An aspartate on a helix sits at the heart of this binding site, where both chains of an antibody Fv reach it. It belongs to our target, an ArsC family transcriptional regulator from Spirochaetota.

Target sequence: MIQIIGTKQCNDTKKAIRFCKEARIVHHFVDLNDRPLSPGELGSILDTYRAEELIDTASKTYKKEGYAYRVYDPLEELREKPALCKTPVIRSRGKTHLGFDEAILRSWGASDA

Starting antibody: VH: QVQLQESGPGLVKPSETLSLTCTVSGFSLTDYRLHWVRQAPGKGLEWLGVISTDGSPIYNTPFTSRLTISVDTSKNQFSLKLSSVTAADTAVYYCARFQDYKDHHWGQGTLVTVSS VL: EIVLTQSPDFQSVTPKEKVTITCRASQSGYGFLHWYQQKPDQSPKLLIKHVSELESGIPSRFSGSGSGTDFTLTINSLEAEDAATYYCQQYIYRMMTFGQGTKLEIK

In silico complex, binder last:
């Protein structure tokens, strides 16, 4: 099963969900507006990416909180403010990919068969 | 059922290469990170290294010059080679898989004795 | 480079007693600290994940707590089958570290 982590407001998250529906790929959407990343989800993502890579510097939350003008710990901020996270995050089994990618979705979806 | 099973010679001579295989079933080696951990008799657990889904290994610092971890997806196996062994390398060797700590799986371990 | 130091190294305990084992990290591990139980001639078994999350199938007498660099495993009413060695472990960014272990024996 493919997990798509993002928000309903993120265009690339919506593209990933639509792609999976149209390609009949089994998936589960996690809406970061409803809950933060679980410790297990975050720990697994960090097996592939450093916390710095996960920070969306273009996000409204990043700009509103003034992160560009202060020193901060990316990992602690991601734990507290899921809106800082780049979306979508695509996960399947032990693998993680940042961003919408049709080839990834198709490849990882086929492995679920 | 997810299963991991270590195999290899139980006895290795000093200065030779210790070679172990972990045979897996119930999952694809391209989907999960796999670890080697060892335990000398009467001692604690010691992490040796991990191999990522793309075949890239990370080794614990003391072992970087002697350790090779590799994967053979066609045989559902991943392997450990530890060169230039001494009696200090006598241990039970475990292979293990972790994912979100929901499905942690350890092999049963295999004792390797380094002795002349 | 994180070092995990457990205390005590060894403890002889009476059944039904409360047992506390501590783990101190040389620096913060962001709550990615876990506890394992190992009985003689067996593979390690996960008890507690992410400081305080009880693993499925583990009795509720086990609990974990802590923050920052100081963590605790508690066994509320010790059973004879709890005689084992206990390890704290940190895992983040594909790197793994174990504490030196705490051996519990039953009187």
């Amino acid at each position: 099963m493919i997990q798509i982590i993002g928000t309903k407001q993120c265009n690339d998250t919506k593209k990933a969900i639509r792609f999976c529906k149209e390609a009949r790929i089994v998936h589960h959407f996690v809406d970061l507006n409803d809950r933060p990343l679980s410790p297990g989800e975050l720990g697994s993502i960090l097996d592939t990416y450093r916390a710095e890579e996960l920070i969306d510097t273009a996000s409204k939350t990043y700009k509103k909180e003034g992160y560009a003008y202060r020193v901060y710990d990316p990992l602690e901020e991601l734990r507290e403010k899921p809106a800082l996270c780049k979306t979508p995050v695509i996960r399947s089994r032990g693998k993680t990919h940042l961003g919408f990618d049709e080839a990834i979705l198709r490849s990882w979806g086929a492995s679920d068969a | 059922q997810v299963q991991l099973q270590e195999s290899g010679p139980g006895l290795v001579k000093p200065s030779e290469t210790l070679s172990l295989t972990c045979t897996v079933s119930g999952f694809s080696l391209t989907d999960y990170r796999l670890h080697w951990v060892r335990q000398a008799p009467g001692k604690g657990l010691e992490w040796l290294g991990v191999i990522s889904t793309d075949g890239s290994p990370i080794y614990n610092t003391p072992f970087t010059s002697r350790l090779t971890i590799s994967v053979d997806t066609s045989k559902n196996q991943f392997s450990l080679k530890l060169s230039s062994v001494t009696a200090a390398d006598t241990a039970v060797y475990y292979c293990a898989r972790f994912q979100d700590y929901k499905d942690h799986h350890w092999g049963q371990g295999t004792l390797v004795t380094v002795s002349s | 480079e994180i070092v995990l130091t457990q205390s005590p190294d060894f403890q002889s305990v009476t059944p039904k007693e409360k047992v506390t084992i501590t783990c101190r990290a040389s620096q913060s591990g962001y709550g990615f600290l876990h506890w394992y139980q190992q009985k003689p001639d067996q593979s390690p078994k996960l008890l507690i994940k992410h400081v305080s999350e009880l693993e499925s199938g583990i009795p509720s007498r086990f609990s974990g707590s802590g923050s920052g660099t100081d963590f605790t495993l508690t066994i509320n009413s010790l059973e004879a089958e709890d005689a084992a060695t206990y390890y704290c472990q940190q895992y983040i960014y594909r790197m793994m570290t174990f504490g030196q272990g705490t051996k519990l024996e039953i009187k």

With each chain numbered sequentially, that aspartate is target D47. The light chain covers nearby target L42, G43 and L46, while the heavy chain reaches across to target R93, G94 and K95. Nothing here is measured in a laboratory: structures and outcomes alike are computed. Each trial is compared with the parent sequence, the best design so far.

Is light-chain F32E predicted to bind the target more strongly?

Result: No, it is predicted to bind far more weakly. The phenylalanine rests against target L42, G43 and L46, whereas the glutamate variant cannot be placed reliably. Burying a charge on this nonpolar patch is probably costly.

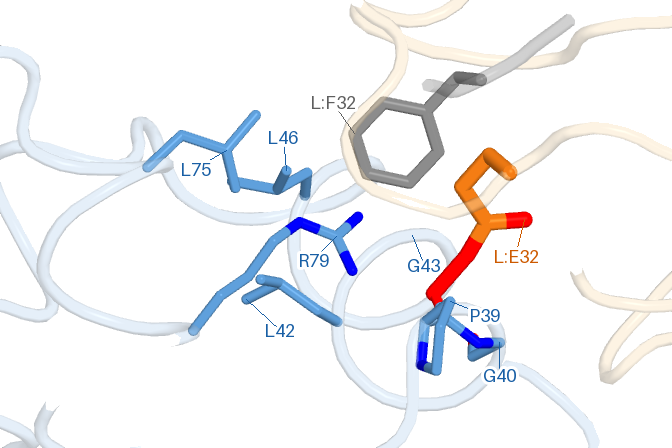
Light-chain F32E, with the old side chain gray, the new one orange, and target residues including L42, G43 and L46 blue. Each close-up shows one of several predicted models, with close polar atoms joined by dashes; only those that persist from model to model count as bonds in the text.

Is predicted binding enhanced by heavy-chain R33H?

Result: Yes, greatly enhanced, and this becomes the parent sequence. Arginine lies against target D47 and hydrogen-bonds to target T48 and the backbones of D47 and G94. Histidine keeps only the packing against D47. Lost bonds do not explain a gain, though a compact ring may fit more easily than a long, charged side chain.

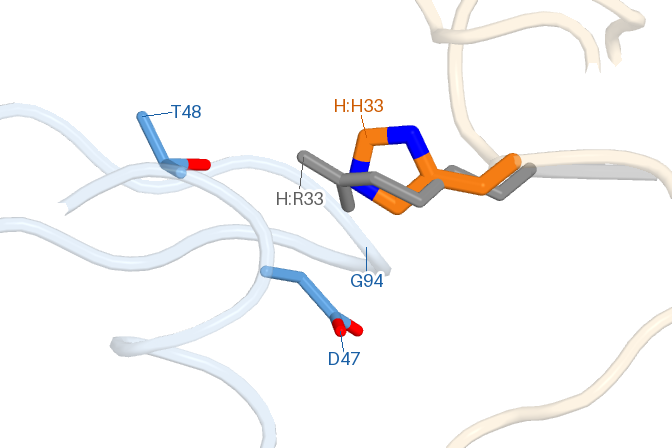
Heavy-chain R33H beside target D47, T48 and G94.

Does heavy-chain D100S impair predicted binding?

Result: Yes, it is impaired. Both side chains touch target G43, but light-chain Y91 loses its hydrogen bond to target D47. The loop may settle differently around serine, although the contacts leave the cause uncertain.

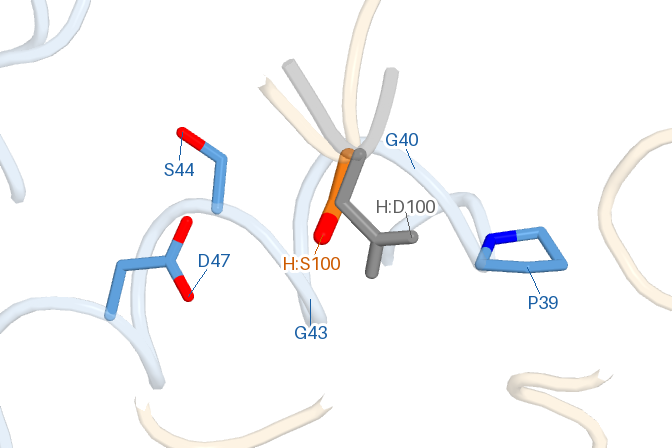
Heavy-chain D100S near target G43, S44 and D47.

Where does heavy-chain T53D + light-chain Y30K + light-chain R94A belong: stronger, weaker or unchanged?

Result: Much weaker in the prediction. In the parent sequence, heavy-chain T53 touches target K95, light-chain Y30 hydrogen-bonds to target D73, and light-chain R94 holds target D47. The variant finds no dependable arrangement. Losing the arginine's grip could matter, but no single change can be blamed.

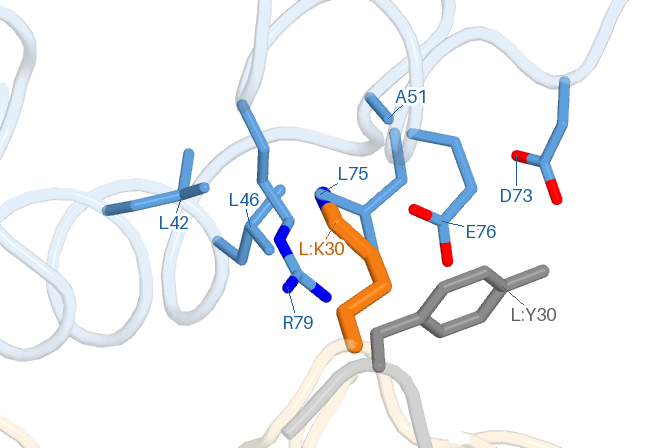
Light-chain Y30K, overlaid on the earlier pose, near target D73, L75 and E76.

Might heavy-chain T53K + light-chain F32R + light-chain R94L be expected to bind more poorly?

Result: Yes, far poorer binding is expected. With no trustworthy placement, we can only reason from the old contacts. Lysine would face the like charge of target K95, arginine would meet the target's leucine patch, and a leucine side chain cannot hydrogen-bond to the backbone of target D47. Any of these could contribute.

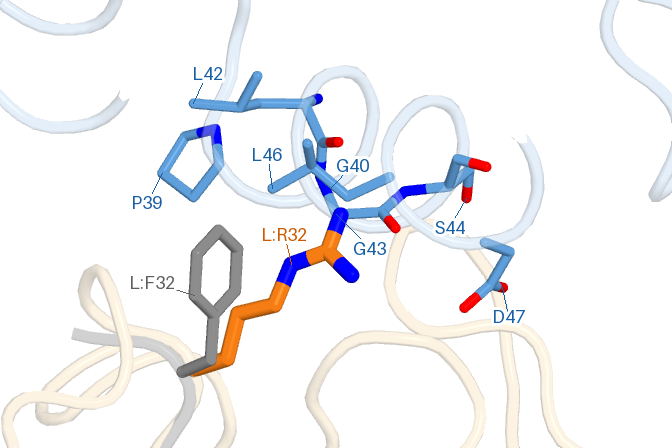
Light-chain F32R, overlaid on the earlier pose, near target L42, G43 and L46.

Is heavy-chain D31V predicted to bind more strongly?

Result: No, predicted binding is far weaker. The aspartate forms salt bridges with target R93 and K95, and its backbone bonds to that of target G94. With valine, the complex has no convincing geometry. A negative charge between these basic residues seems to be an anchor.

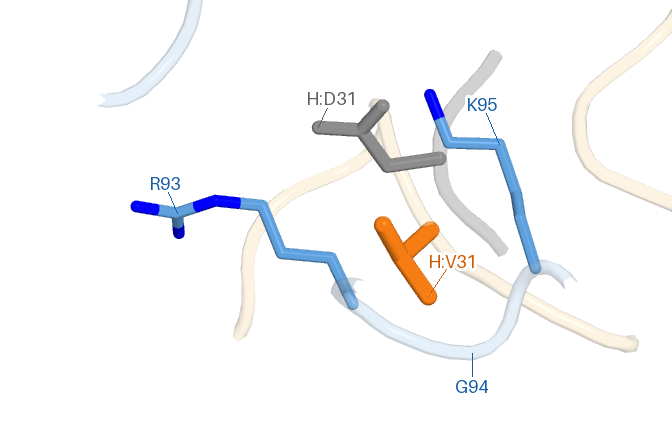
Heavy-chain D31V beside target R93, G94 and K95.

Is modelled binding enhanced by heavy-chain D100H?

Result: No, it is essentially unaltered. Aspartate touches only target G43, while histidine spreads over target G40, G43 and S44 and hydrogen-bonds to D47 and the G43 backbone. Light-chain Y91 meanwhile stops packing against target D47. Extra contacts need not bring a net gain, and the parent sequence stands.

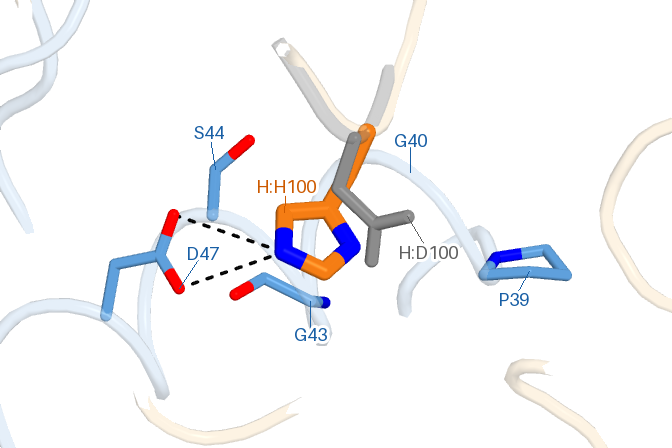
Heavy-chain D100H with target G40, G43, S44 and D47.

Does light-chain S28N + Y30S + Y93W impair predicted binding?

Result: Yes, it is impaired. Light-chain position 28 has no lasting contact either way. Serine at 30 gives up the hold on target D73, L75, E76 and R79, and tryptophan at 93 keeps target L46 but loses R50. Either tyrosine replacement could be responsible.

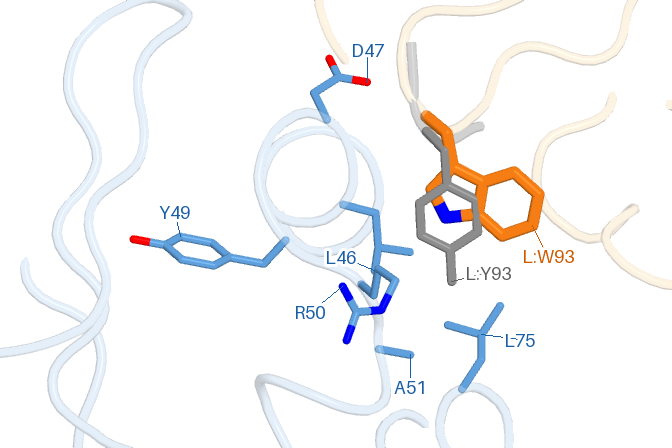
Light-chain Y93W near target L46, R50 and A51.

Is heavy-chain Y101D a stronger binder, a weaker one, or no different?

Result: A stronger binder by prediction, and the new parent sequence. Tyrosine merely leans on target G40. Aspartate keeps that contact, touches target E41, hydrogen-bonds to S44 and forms a salt bridge with R91. Pairing with this previously unused positive charge plausibly drives the gain.

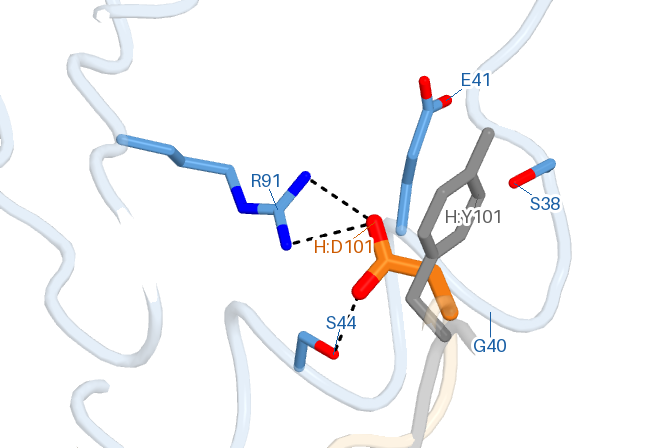
Heavy-chain Y101D among target G40, E41, S44 and R91.

Might light-chain Y91R be expected to bind more poorly?

Result: No, similar binding is expected. Tyrosine packs against target D47 and hydrogen-bonds to it, while arginine makes no stable contact despite its complementary charge. The tyrosine's contacts appear dispensable here, and a nearby opposite charge does not guarantee a salt bridge.

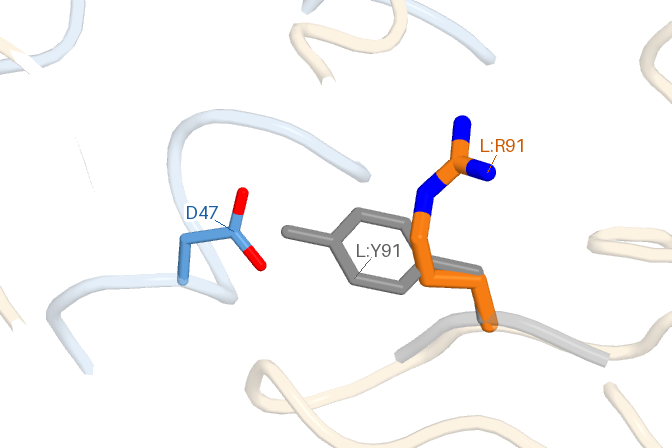
Light-chain Y91R beside target D47.

Is light-chain H50M predicted to bind more strongly?

Result: No, it appears comparable. Histidine and methionine both rest on target P39. A proline ring mainly offers a small nonpolar surface, which either side chain can apparently cover.

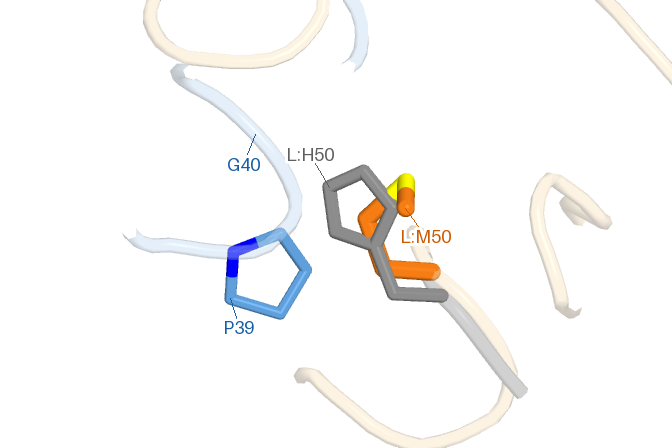
Light-chain H50M near target P39 and G40.

Is predicted binding enhanced by light-chain Y30K alone?

Result: No, it is essentially unaltered. Lysine trades the hydrogen bond to target D73 for a salt bridge, retaining contact with target L75 and the backbone bond to R79. Heavy-chain Q99 gains a bond to the target G94 backbone. The earlier collapse involving this lysine may therefore owe more to its companion changes, although the parent sequence differed.

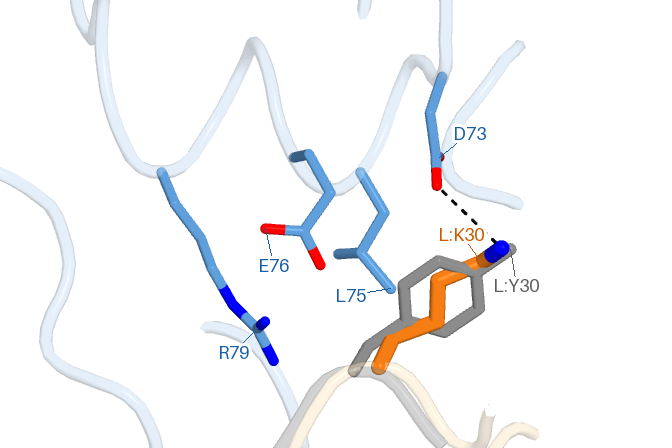
Light-chain Y30K with target D73, L75, E76 and R79.

Does heavy-chain T30D impair binding?

Result: No, predicted binding is left intact. Threonine and aspartate both only graze target K95. Unlike neighbouring heavy-chain D31, this position seems too peripheral for an acid to pair with the lysine.

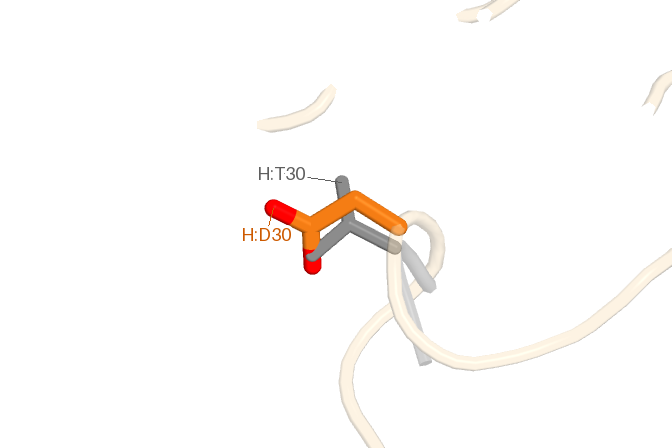
Heavy-chain T30D, with no target residue close enough to be drawn.

How would you sort light-chain Y93K: stronger, weaker or unchanged?

Result: Weaker, as computed. Tyrosine lies against target L46 and R50 and hydrogen-bonds to the A51 backbone, whereas lysine just brushes target L46 and D47. Light-chain Y91 also releases target D47, and the bond to the target G94 backbone passes from heavy-chain H33 to Q99. A flexible cation probably substitutes poorly for a ring beside a leucine and an arginine.

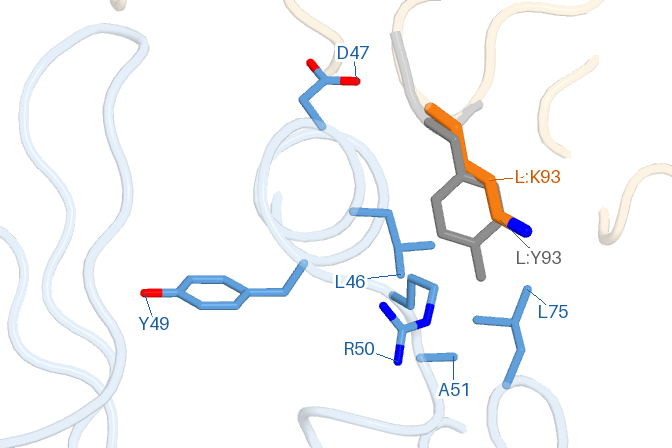
Light-chain Y93K near target L46, D47, R50 and A51.

Might light-chain F32S be expected to bind more poorly?

Result: No, predicted binding is similar. Serine abandons target L42, G43, L46 and L75 and scarcely reaches P39. Light-chain Y30 loses target L75, but light-chain G29 gains a backbone bond to target R79 and light-chain H50 reaches target G40, perhaps compensating. Recall the glutamate here: its charge now looks more harmful than the loss of the ring.

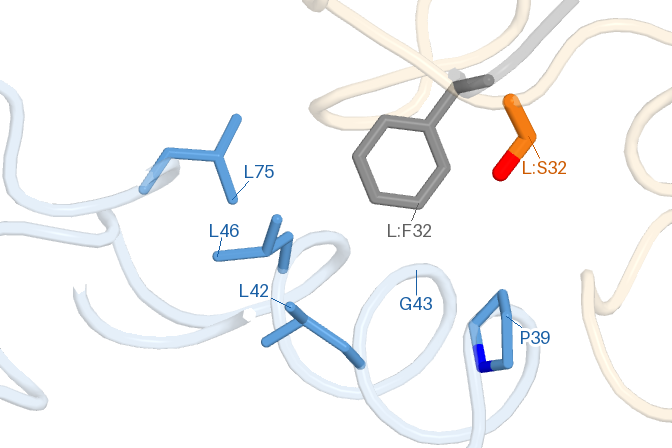
Light-chain F32S with target P39, L42, G43, L46 and L75.

Is light-chain H50T predicted to bind more strongly?

Result: No, it comes out comparable. Threonine keeps the contact with target P39, though heavy-chain H33 loses its bond to the target G94 backbone. Quite different side chains seem to serve here. The parent sequence still carries only heavy-chain R33H + Y101D.

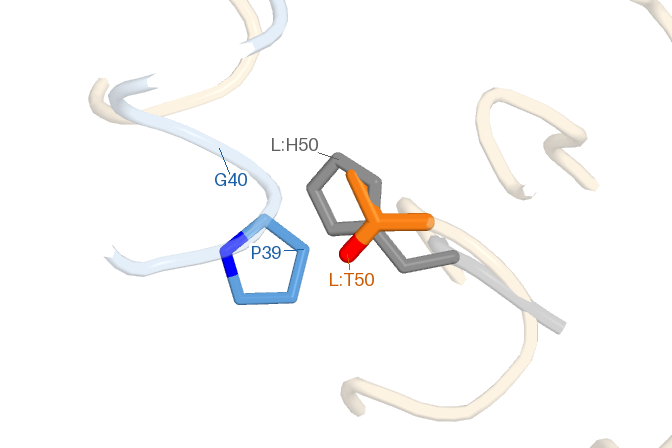
Light-chain H50T near target P39 and G40.

Is predicted binding enhanced by heavy-chain T53P + D100H + K102E?

Result: Yes, enhanced, and all three enter the parent sequence. Proline touches target K95 as threonine did. Histidine adds packing against target S44 and a bond to the G43 backbone, and glutamate skims target R93 where lysine had no steady partner. Heavy-chain Q99 gains a bond to target S44, while the heavy-chain backbone at 100 and 101 loses its bonds there, and some packing on target E41 and L75 goes. Histidine alone made no difference earlier, so loop stiffening, better charge matching or the combination may be responsible.

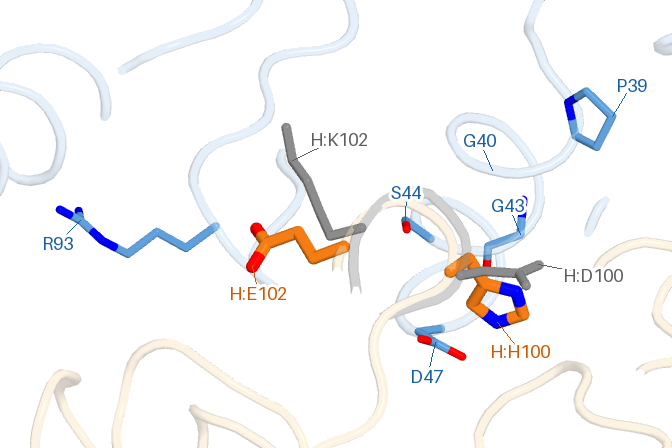
Heavy-chain D100H + K102E with target G40, G43, S44 and R93.

Does heavy-chain Y32D + heavy-chain D101T + light-chain Y30W impair binding?

Result: Yes, predicted binding is impaired. Aspartate loses the tyrosine's packing against target R93 and hardly reaches G94. Threonine keeps target G40 but forfeits the S44 bond and R91 salt bridge, and tryptophan loses the contacts around target D73. Heavy-chain Q99 and light-chain Y91 also shed hydrogen bonds, though light-chain F32 regains target L75. The cost cannot be divided among the changes.

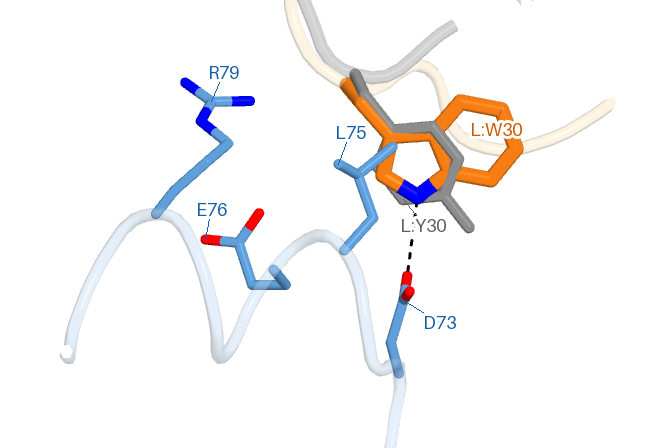
Light-chain Y30W near target D73, L75, E76 and R79.

The best design overall carries heavy-chain R33H + T53P + D100H + Y101D + K102E, with the light chain unchanged. Its interface is confidently modelled, and it is predicted to bind far better than the starting antibody.

Final antibody: VH: QVQLQESGPGLVKPSETLSLTCTVSGFSLTDYHLHWVRQAPGKGLEWLGVISPDGSPIYNTPFTSRLTISVDTSKNQFSLKLSSVTAADTAVYYCARFQHDEDHHWGQGTLVTVSS VL: EIVLTQSPDFQSVTPKEKVTITCRASQSGYGFLHWYQQKPDQSPKLLIKHVSELESGIPSRFSGSGSGTDFTLTINSLEAEDAATYYCQQYIYRMMTFGQGTKLEIK

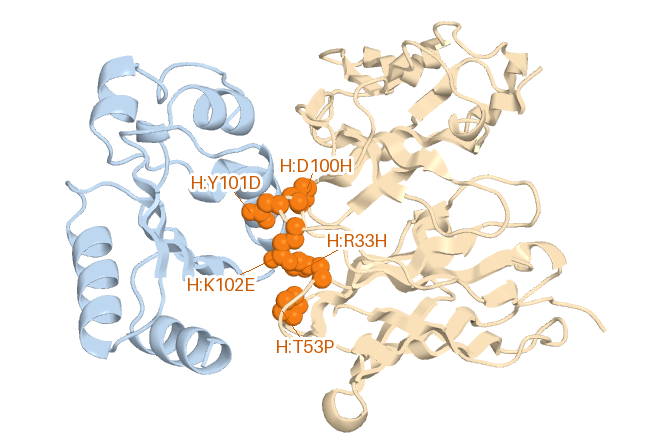
The whole final complex, with the target pale blue, the binder pale orange and the changed side chains as orange spheres.

So what does this target want? The predictions favor acids that directly reach its basic residues: heavy-chain D31 against target R93 and K95, and heavy-chain D101 against target R91. Beside target D47, they strongly prefer histidine to arginine at heavy-chain 33, and over target L46 and R50 they favor tyrosine at light-chain 93. Heavy-chain P53, H100 and E102 are supported as a group. Heavy-chain Y32 and light-chain R94 seem worth keeping, though neither is tested alone.

There is more freedom at light-chain 50 and 91 and at heavy-chain 30, and light-chain 30 accepts lysine. The predictions argue against removing the anchoring acids, placing serine at heavy-chain 100 or lysine at light-chain 93, and putting a charge at light-chain 32, where the target's nonpolar patch accommodates either phenylalanine or a small neutral serine.